# Reading a nanobody interface with a Bifidobacterium tail assembly chaperone

Target, a tail assembly chaperone from Bifidobacterium (possibly just one domain): MAEPDYKPVEIQLDDTPDLPDVHLDVLGMKLDLPNLNSAELPLEVVQAVLLIKSKTVLDDTTAFQATSVFLAYFEHERPNFWAKLKTTDRPIAWINATVKAWAEQSGIDPKSVS

Starting binder, a 125-residue nanobody: QVQLVETGGGLVQAGGSLRLSCAASGRISSLSARAWFRQAPGTEREFVALILPNGSTFYADSVKGRFVISRDNDKNMAYLQMNSLKSEDTAIYYCGALSLRKFWGGGDDGDPDYWGQGTQVTVSS

Predicted structure:
């Protein structure tokens, strides 16, 4: 019995991504984050940002899914910032402001032209 | 209309324990965040604890290590286990619910969309 023939898939990678990192000051802590358009982030994080920015009215399920993605990212990839968030009495407000600033400085901004 | 109801308050000796319960009506999503706040006479309402639908918890420094927030999503319940109670914990305790859609709306200071009527906790020395 013969195994199926699996065909390799090849990709061509860009050598020089043109996506600057994001540098924030949150709760007095310097926070260095990849650009949200970069290939360095888990696809789920990028997908959550695009879904939020789609301008559709969010339902509770979508809001929970997006929130969970960003909370998991901070807890696992930025544990010092996560610990700092645990010291505030407004954690929801600070997490929201951080993600908003991250998206805006990644170039995922609403129009700001007058 | 009242959509959150606290129970379990009462009088307790310092060093004792109480467990507060918060029942939410079916109009409050089980995917919302749940919080406890408290207010002593002559003070502003202050944050006590928050639990997100994924189980992540946040506590005020004054209660950290003594209080435990939990939730039961199937019953749409939130709980606050209060241990090693001090006279400074005497207050009216309010439960609240916060839509995670506000998480993305900006400009929010983290206050709940819905509040209960409160339950008195009195800690005697």
């Amino acid at each position: 019995m013969a195994e199926p023939d699996y065909k390799p898939v090849e990709i061509q990678l860009d050598d020089t991504p043109d996506l600057p990192d994001v540098h924030l000051d949150v709760l007095g802590m310097k926070l260095d984050l990849p650009n949200l358009n970069s290939a360095e982030l888990p696809l789920e994080v990028v997908q959550a940002v695009l879904l939020i920015k789609s301008k559709t009215v969010l339902d509770d399920t979508t809001a929970f899914q997006a929130t969970s993605v960003f909370l998991a990212y901070f807890e696992h990839e930025r544990p010092n910032f996560w610990a700092k968030l645990k010291t505030t009495d407004r954690p929801i407000a600070w997490i929201n402001a951080t993600v908003k600033a991250w998206a805006e400085q990644s170039g995922i901004d609403p129009k700001s032209v007058s | 209309q009242v959509q959150l109801v606290e129970t379990g308050g009462g009088l307790v000796q310092a060093g004792g324990s109480l467990r507060l319960s918060c029942a939410a009506s079916g109009r409050i999503s089980s995917l919302s965040a749940r919080a406890w706040f408290r207010q002593a006479p002559g003070t502003e309402r202050e944050f006590v604890a928050l639990i997100l639908p994924n189980g992540s918890t946040f506590y005020a420094d004054s209660v950290k290590g003594r209080f435990v927030i939990s939730r039961d999503n199937d019953k749409n319940m939130a709980y606050l286990q209060m241990n090693s109670l001090k006279s400074e914990d005497t207050a009216i305790y309010y439960c609240g619910a916060l839509s995670l859609r506000k998480f993305w709306g900006g400009g929010d200071d983290g206050d709940p969309d819905y509040w209960g009527q409160g339950t008195q906790v009195t800690v005697s020395s």

The site is mostly helical. One stretch of the target presents D60, A63, F64, T67 and L71, another presents W82, L85 and K86, and a loop carrying D89 and R90 leads into P91, I92, I95 and N96. The nanobody reaches these mainly through CDR2 and CDR3, with some CDR1 and framework contact. Numbering runs sequentially along each chain, without an antibody scheme.

All structures and outcomes here are model predictions, and none comes from an experiment. Each variant applies one or two swaps to the incumbent, the best design so far, and is compared with it. Swaps always refer to binder residues.

## 1. F103->D and W104->Q

With F103->D and W104->Q in CDR3, computed binding goes down sharply. In the starting design, binder F103 lies against target T67 and I95. Binder W104 nestles among target I52, L58, A63, A66, T67, F70 and V99, and hydrogen bonds to T67. The variant has no reliable pose to inspect. Polar side chains probably suit this greasy surface poorly, though the two swaps cannot be separated.

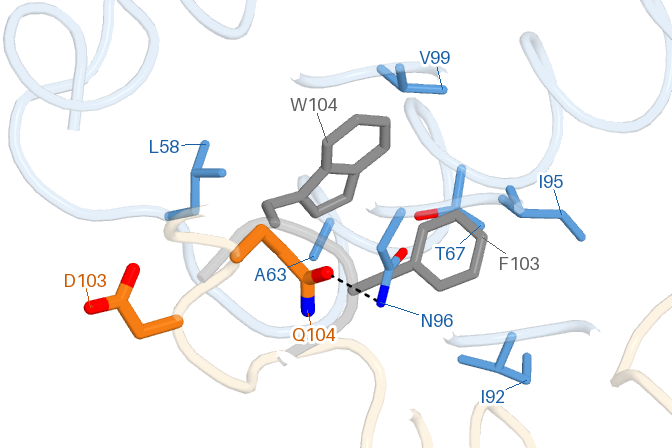
W104->Q and F103->D near target L58, A63, T67, I95 and V99, with old side chains in gray, new ones in orange and target residues in blue. Throughout, dashed lines are the polar contacts of just the one model drawn; a bond that most other predictions lack is treated as absent in the text.

## 2. P53->V and F103->Y

Pairing P53->V in CDR2 with F103->Y in CDR3 gives a poorer predicted binder. Binder P53 originally rests on target F64, and binder F103 on target T67 and I95. Again the model cannot place the variant with confidence. Losing proline's rigidity or adding a hydroxyl beside a nonpolar surface could each be responsible.

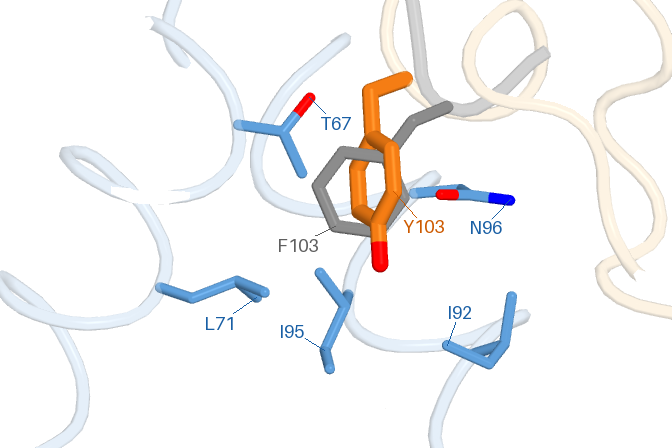
F103->Y beside target T67, L71, I92, I95 and N96.

## 3. S56->F and Y59->Q

The CDR2 swaps S56->F and Y59->Q make the modelled interaction much stronger. The serine touches only target W82, while phenylalanine spans L71, A72, E75 and W82. Binder Q59 forms a backbone-to-backbone hydrogen bond with target K86, which the tyrosine only grazes. Covering that largely hydrophobic patch is a plausible source of the gain, although Q59 may contribute. Both swaps are carried forward.

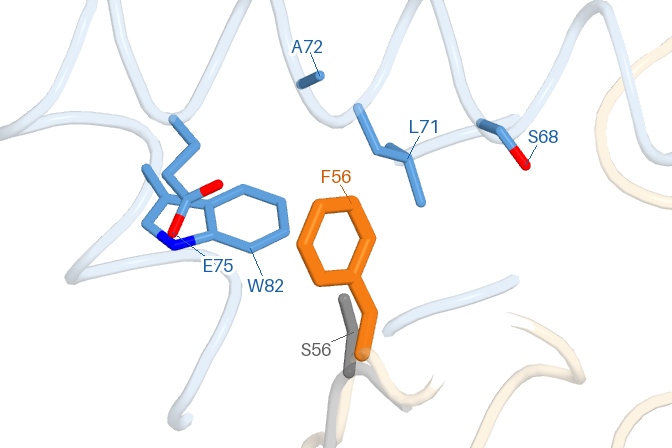
S56->F with target L71, A72, E75 and W82.

## 4. Q59->P and S99->L

Q59->P in CDR2 plus S99->L in CDR3 is strongly disfavored by the calculation. Proline, which has no backbone NH, loses the hydrogen bond to target K86. Leucine gives up binder S99's hydrogen bond to target D60 and finds no lasting contact in return. Each swap removes a polar link, so either could account for the drop.

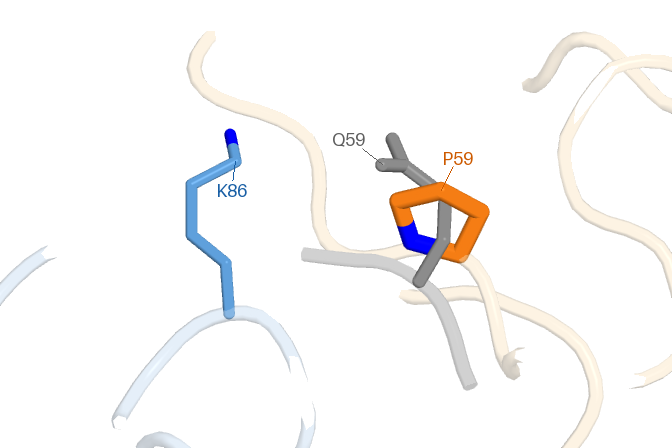
Q59->P next to target K86.

## 5. D108->I

The single CDR3 swap D108->I leaves the design far less likely to bind, by the model. Aspartate only brushes target N96, whereas isoleucine sits against I92 and N96. However, the hydrogen bonds from binder S99 to target D60 and from binder K102's backbone to target N96 disappear. The aspartate may support the loop's shape or charge balance in a way that extra packing cannot replace.

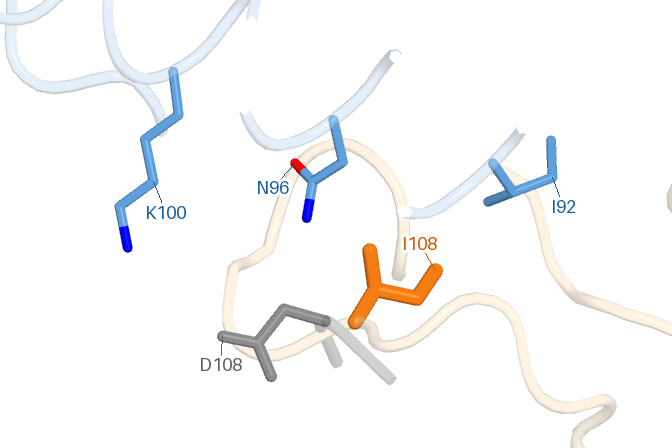
D108->I near target I92, N96 and K100.

## 6. G105->S and D109->E

Computed binding falls steeply with G105->S and D109->E, both in CDR3. Position 105 has only glancing contact before and after. Binder E109 gains a backbone hydrogen bond to target R90, where the aspartate just skims A93, but the bonds made by binder S99 and K102 are lost. Replacing glycine might restrict the loop, though the contacts give no clear explanation.

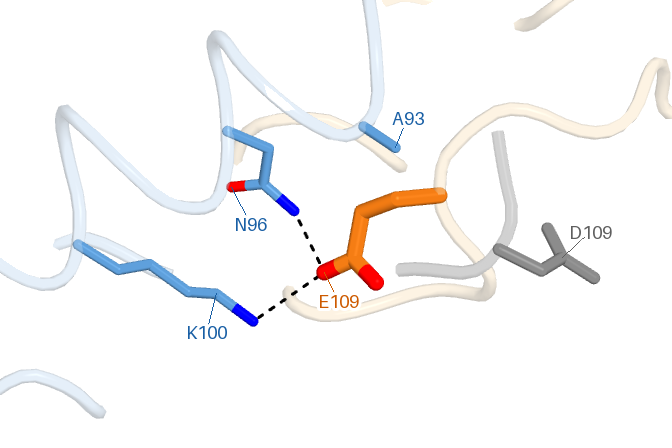
D109->E near target A93, N96 and K100.

## 7. L100->V and D108->A

L100->V with D108->A, again in CDR3, yields a much poorer predicted binder. Binder L100 covers target A63 and F64, while the shorter valine leaves F64 and touches D60, A63 and V113. Binder L31 and N54 also lose target F64. Alanine at 108 makes almost no contact. Disturbed packing around F64 and removal of the aspartate are both plausible causes.

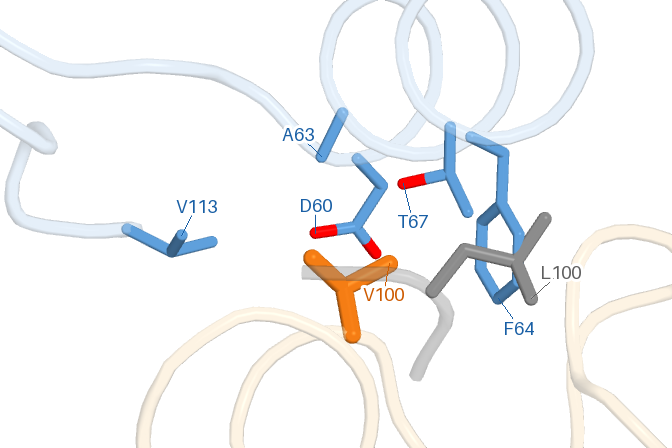
L100->V among target D60, A63, F64, T67 and V113.

## 8. F56->R

With F56->R alone in CDR2, the modelled interaction gets much weaker. Arginine forms a salt bridge with target E75 and still touches W82, but abandons L71 and A72. An exposed ion pair competes with water, and here it seems a poor trade for hydrophobic coverage. This variant isolates the value of phenylalanine over arginine at 56.

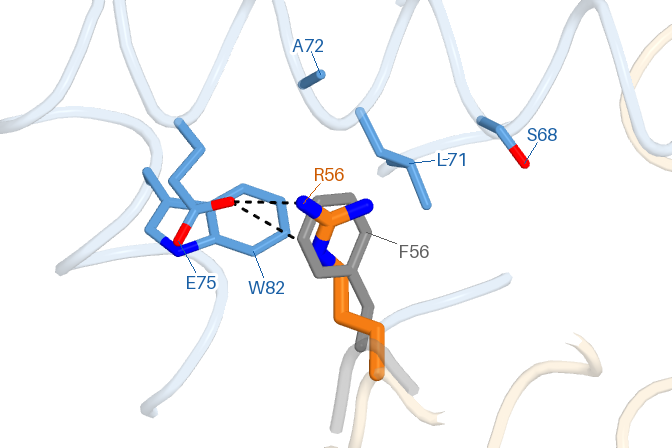
F56->R facing target L71, A72, E75 and W82.

## 9. S32->Y and L52->F

S32->Y in CDR1 and L52->F in CDR2 produce a better predicted binder. Binder L52 hardly reaches target T67 and L71 in the incumbent, and phenylalanine settles against both. Binder Y32 just grazes target D60, where serine has no steady contact, and binder L100 regains target T67. Fuller packing along this helix may explain the gain, but neither swap is isolated. Both join the incumbent.

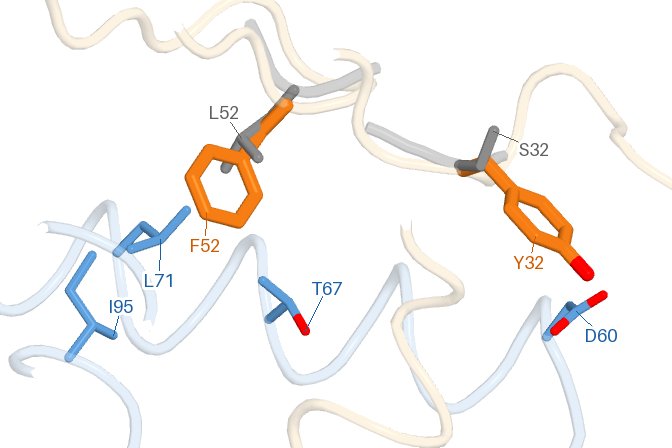
L52->F and S32->Y with target D60, T67, L71 and I95.

## 10. N54->D

N54->D in CDR2 leaves computed binding essentially unchanged. Asparagine lies against target F64 and S68, and the similarly shaped aspartate keeps F64 and hydrogen bonds to S68. That bond may merely offset the cost of bringing a charge to the interface. The incumbent keeps N54.

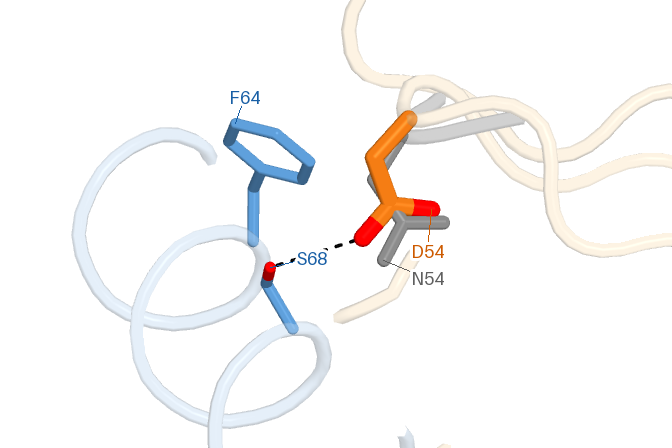
N54->D beside target F64 and S68.

## 11. A33->P

The calculation is about neutral on A33->P in CDR1. Neither residue holds a contact with the target. Neighboring binder L31 and Y32 pick up target T61 and D60 respectively, without a clear benefit. Proline appears tolerated but is not carried forward.

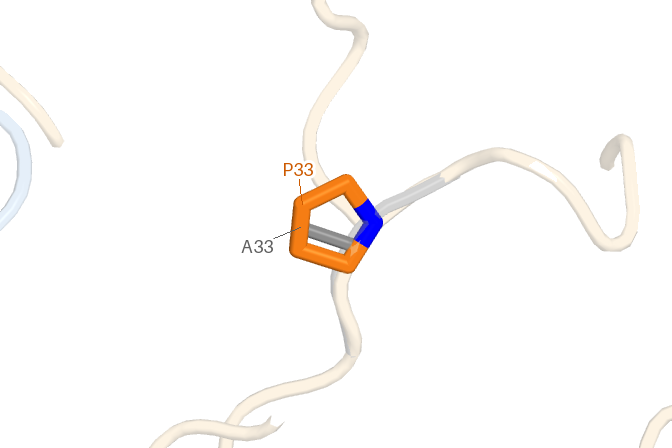
A33->P, with no target residue close enough to be drawn.

## 12. F56->S and L100->W

Combining F56->S in CDR2 with L100->W in CDR3 makes the design much less likely to bind, by the model. Serine retains only target W82 from the patch that phenylalanine covers. Tryptophan keeps target A63 and F64 but loses T67, as does binder F52. Uncovering the patch probably hurts, and the bulky indole may also displace its neighbors.

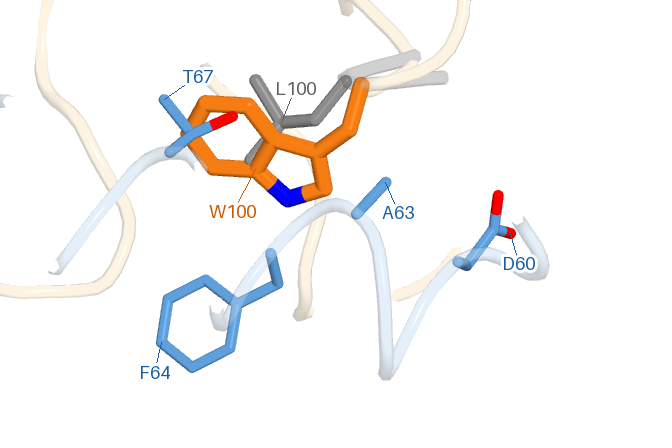
L100->W against target D60, A63, F64 and T67.

## 13. L50->M and L100->I

L50->M in CDR2 and L100->I in CDR3 send computed binding far down. Methionine keeps target I92 but loses P91. Isoleucine keeps target T67 but loses A63 and F64. Both swaps preserve hydrophobicity, which suggests that side-chain shape matters at one or both positions.

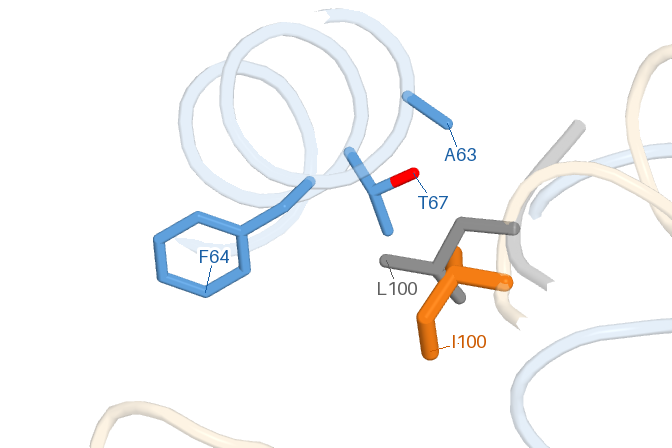
L100->I near target A63, F64 and T67.

## 14. F58->Y and G110->Y

The pair F58->Y in CDR2 and G110->Y in CDR3 is heavily disfavored by the calculation. Binder Y58 holds target L85, K86 and P91 but loses W82 and I95. Binder Y110 adds packing on target D89 and R90 and a hydrogen bond to D89, where glycine only brushes I92. Those additions do not rescue the design. A hydroxyl in a hydrophobic recess or the loss of a flexible glycine could outweigh them.

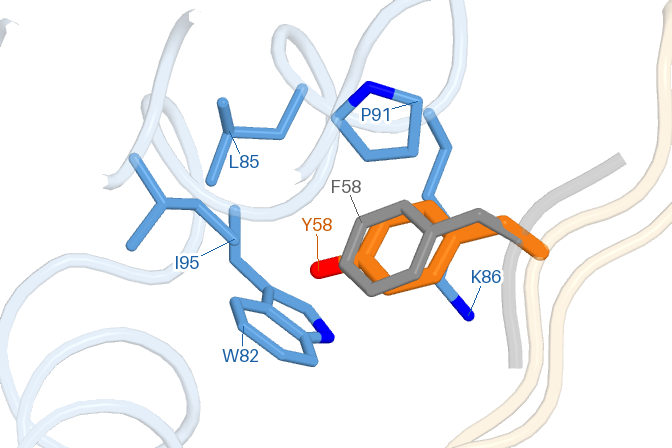
F58->Y among target W82, L85, K86, P91 and I95.

## 15. F52->Y and F56->W

With F52->Y and F56->W in CDR2, the modelled interaction gets weaker. Binder Y52 keeps target T67 and L71 and adds hydrogen bonds to S68 and the backbone of F64. Binder W56 touches the same target residues as phenylalanine. Elsewhere, binder L50 loses target P91 and binder L100 loses target T67, so the larger side chains may be nudging the interface out of fit.

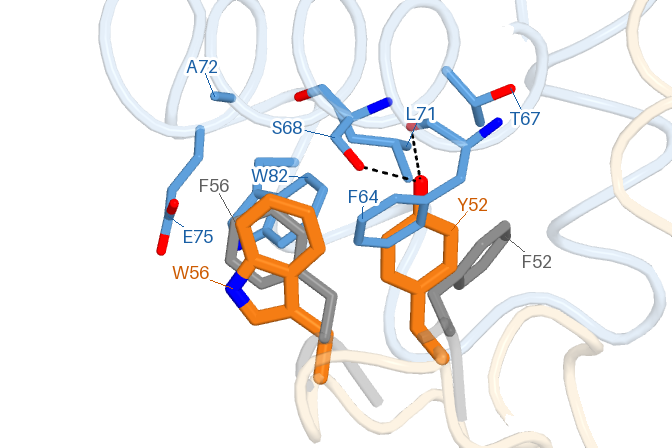
F56->W and F52->Y along target F64, T67, S68, L71, E75 and W82.

## 16. F103->V

F103->V in CDR3 is favored by the calculation. Phenylalanine packs against target T67, I92, I95 and N96, while valine's only clear contact is a backbone hydrogen bond to N96. Binder K102 also regains its backbone bond to target N96, and binder F52 reaches target I92. A smaller side chain may let the loop seat more comfortably. V103 enters the incumbent.

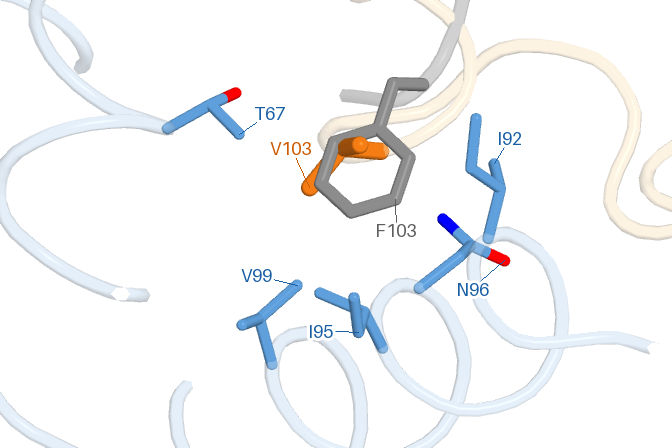
F103->V near target T67, I92, I95, N96 and V99.

## 17. F52->L and D111->E

F52->L in CDR2 with D111->E in CDR3 gives about as good a predicted binder as the incumbent. Leucine gives up most of the packing on target T67, L71 and I92, and glutamate loses the salt bridge to target R90. Binder V103 and F58 gain target I92 and I95 respectively, perhaps compensating. Neither F52 nor that salt bridge looks essential in this background, but both stay.

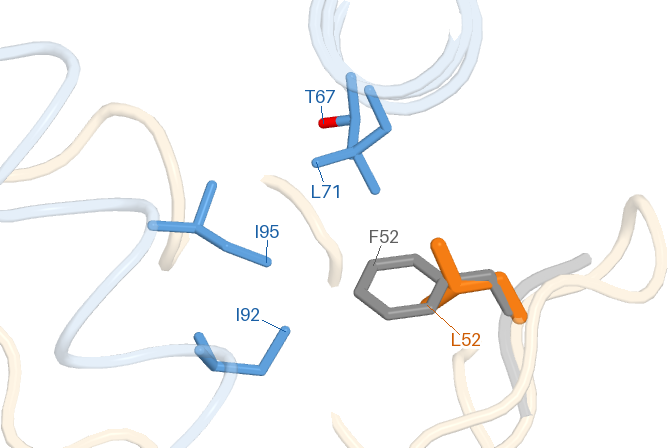
F52->L beside target T67, L71, I92 and I95.

## 18. K102->L and V103->Y

After K102->L and V103->Y in CDR3, computed binding drops a long way. Both original residues hydrogen bond through their backbones to target N96, and both bonds vanish. Leucine only skims target V113, while tyrosine lies against I95 and N96 and bonds to the backbone of I95. Renewed crowding at 103 would fit the previous results, although losing the lysine may matter too.

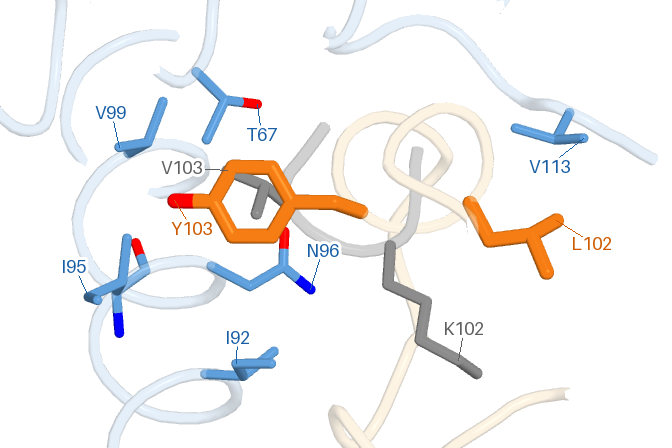
V103->Y and K102->L near target T67, I95, N96, V99 and V113.

## 19. L50->D

L50->D in CDR2 makes the design less likely to bind, by the model. Leucine rests on target P91 and I92, and aspartate scarcely reaches either. A short, charged side chain presumably leaves this nonpolar surface poorly covered, so L50 stays.

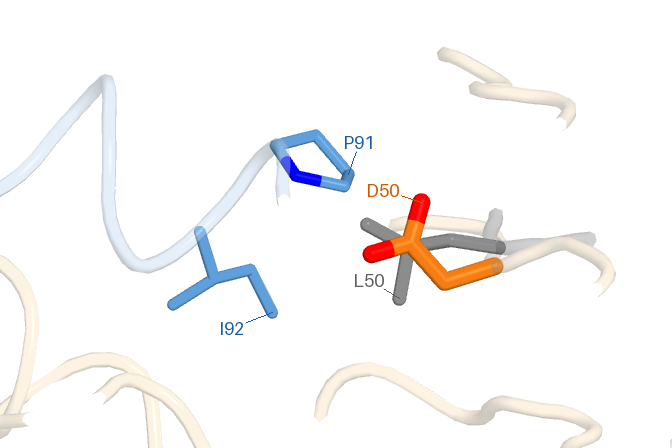
L50->D facing target P91 and I92.

## What this target wants from a binder

The best design overall is variant 16: QVQLVETGGGLVQAGGSLRLSCAASGRISSLYARAWFRQAPGTEREFVALIFPNGFTFQADSVKGRFVISRDNDKNMAYLQMNSLKSEDTAIYYCGALSLRKVWGGGDDGDPDYWGQGTQVTVSS

It carries S32->Y, L52->F, S56->F, Y59->Q and F103->V. It is a much better predicted binder than the start, and its interface is modelled with confidence.

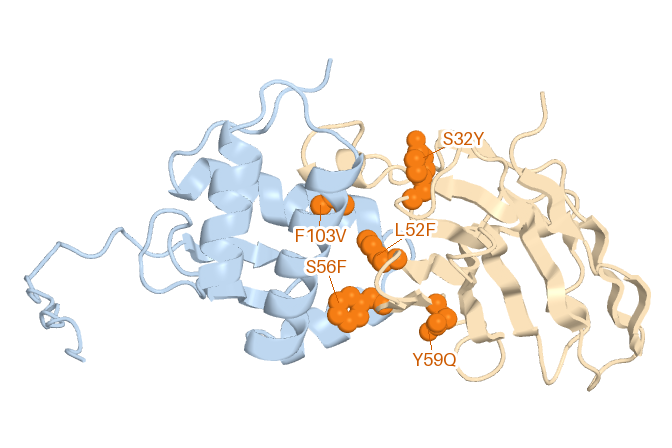
The final complex, with the target in pale blue, the binder in pale orange and side chains that differ from the start as orange spheres.

The predictions favor well-fitted hydrophobic side chains. In CDR2, that means phenylalanine at 56 over target L71, A72 and W82, and leucine at 50 against target P91 and I92. Binder F58 fills the space beside target W82, L85 and P91, and position 52 accepts phenylalanine or, in the final background, leucine. In CDR3, binder W104 occupies a broad hydrophobic pocket and binder L100 covers target A63, F64 and T67. The case for F58, L100 and W104 rests on their contacts and on paired swaps only.

Polar links surround this core. Binder S99 and R101 engage target D60, and the backbones of binder T57 and D109 bond to target K86 and R90 respectively. The calculation prefers valine to phenylalanine at 103, plausibly because it helps the backbone at 102 and 103 meet target N96. It also favors keeping binder D108, despite its scant contact.

The predictions argue against charged replacements on the hydrophobic patches, as with arginine at 56 or aspartate at 50, and against bulk at 103. They also caution against adding contacts for their own sake, since a new salt bridge, hydrogen bond or packing contact often comes with a disturbed fit elsewhere.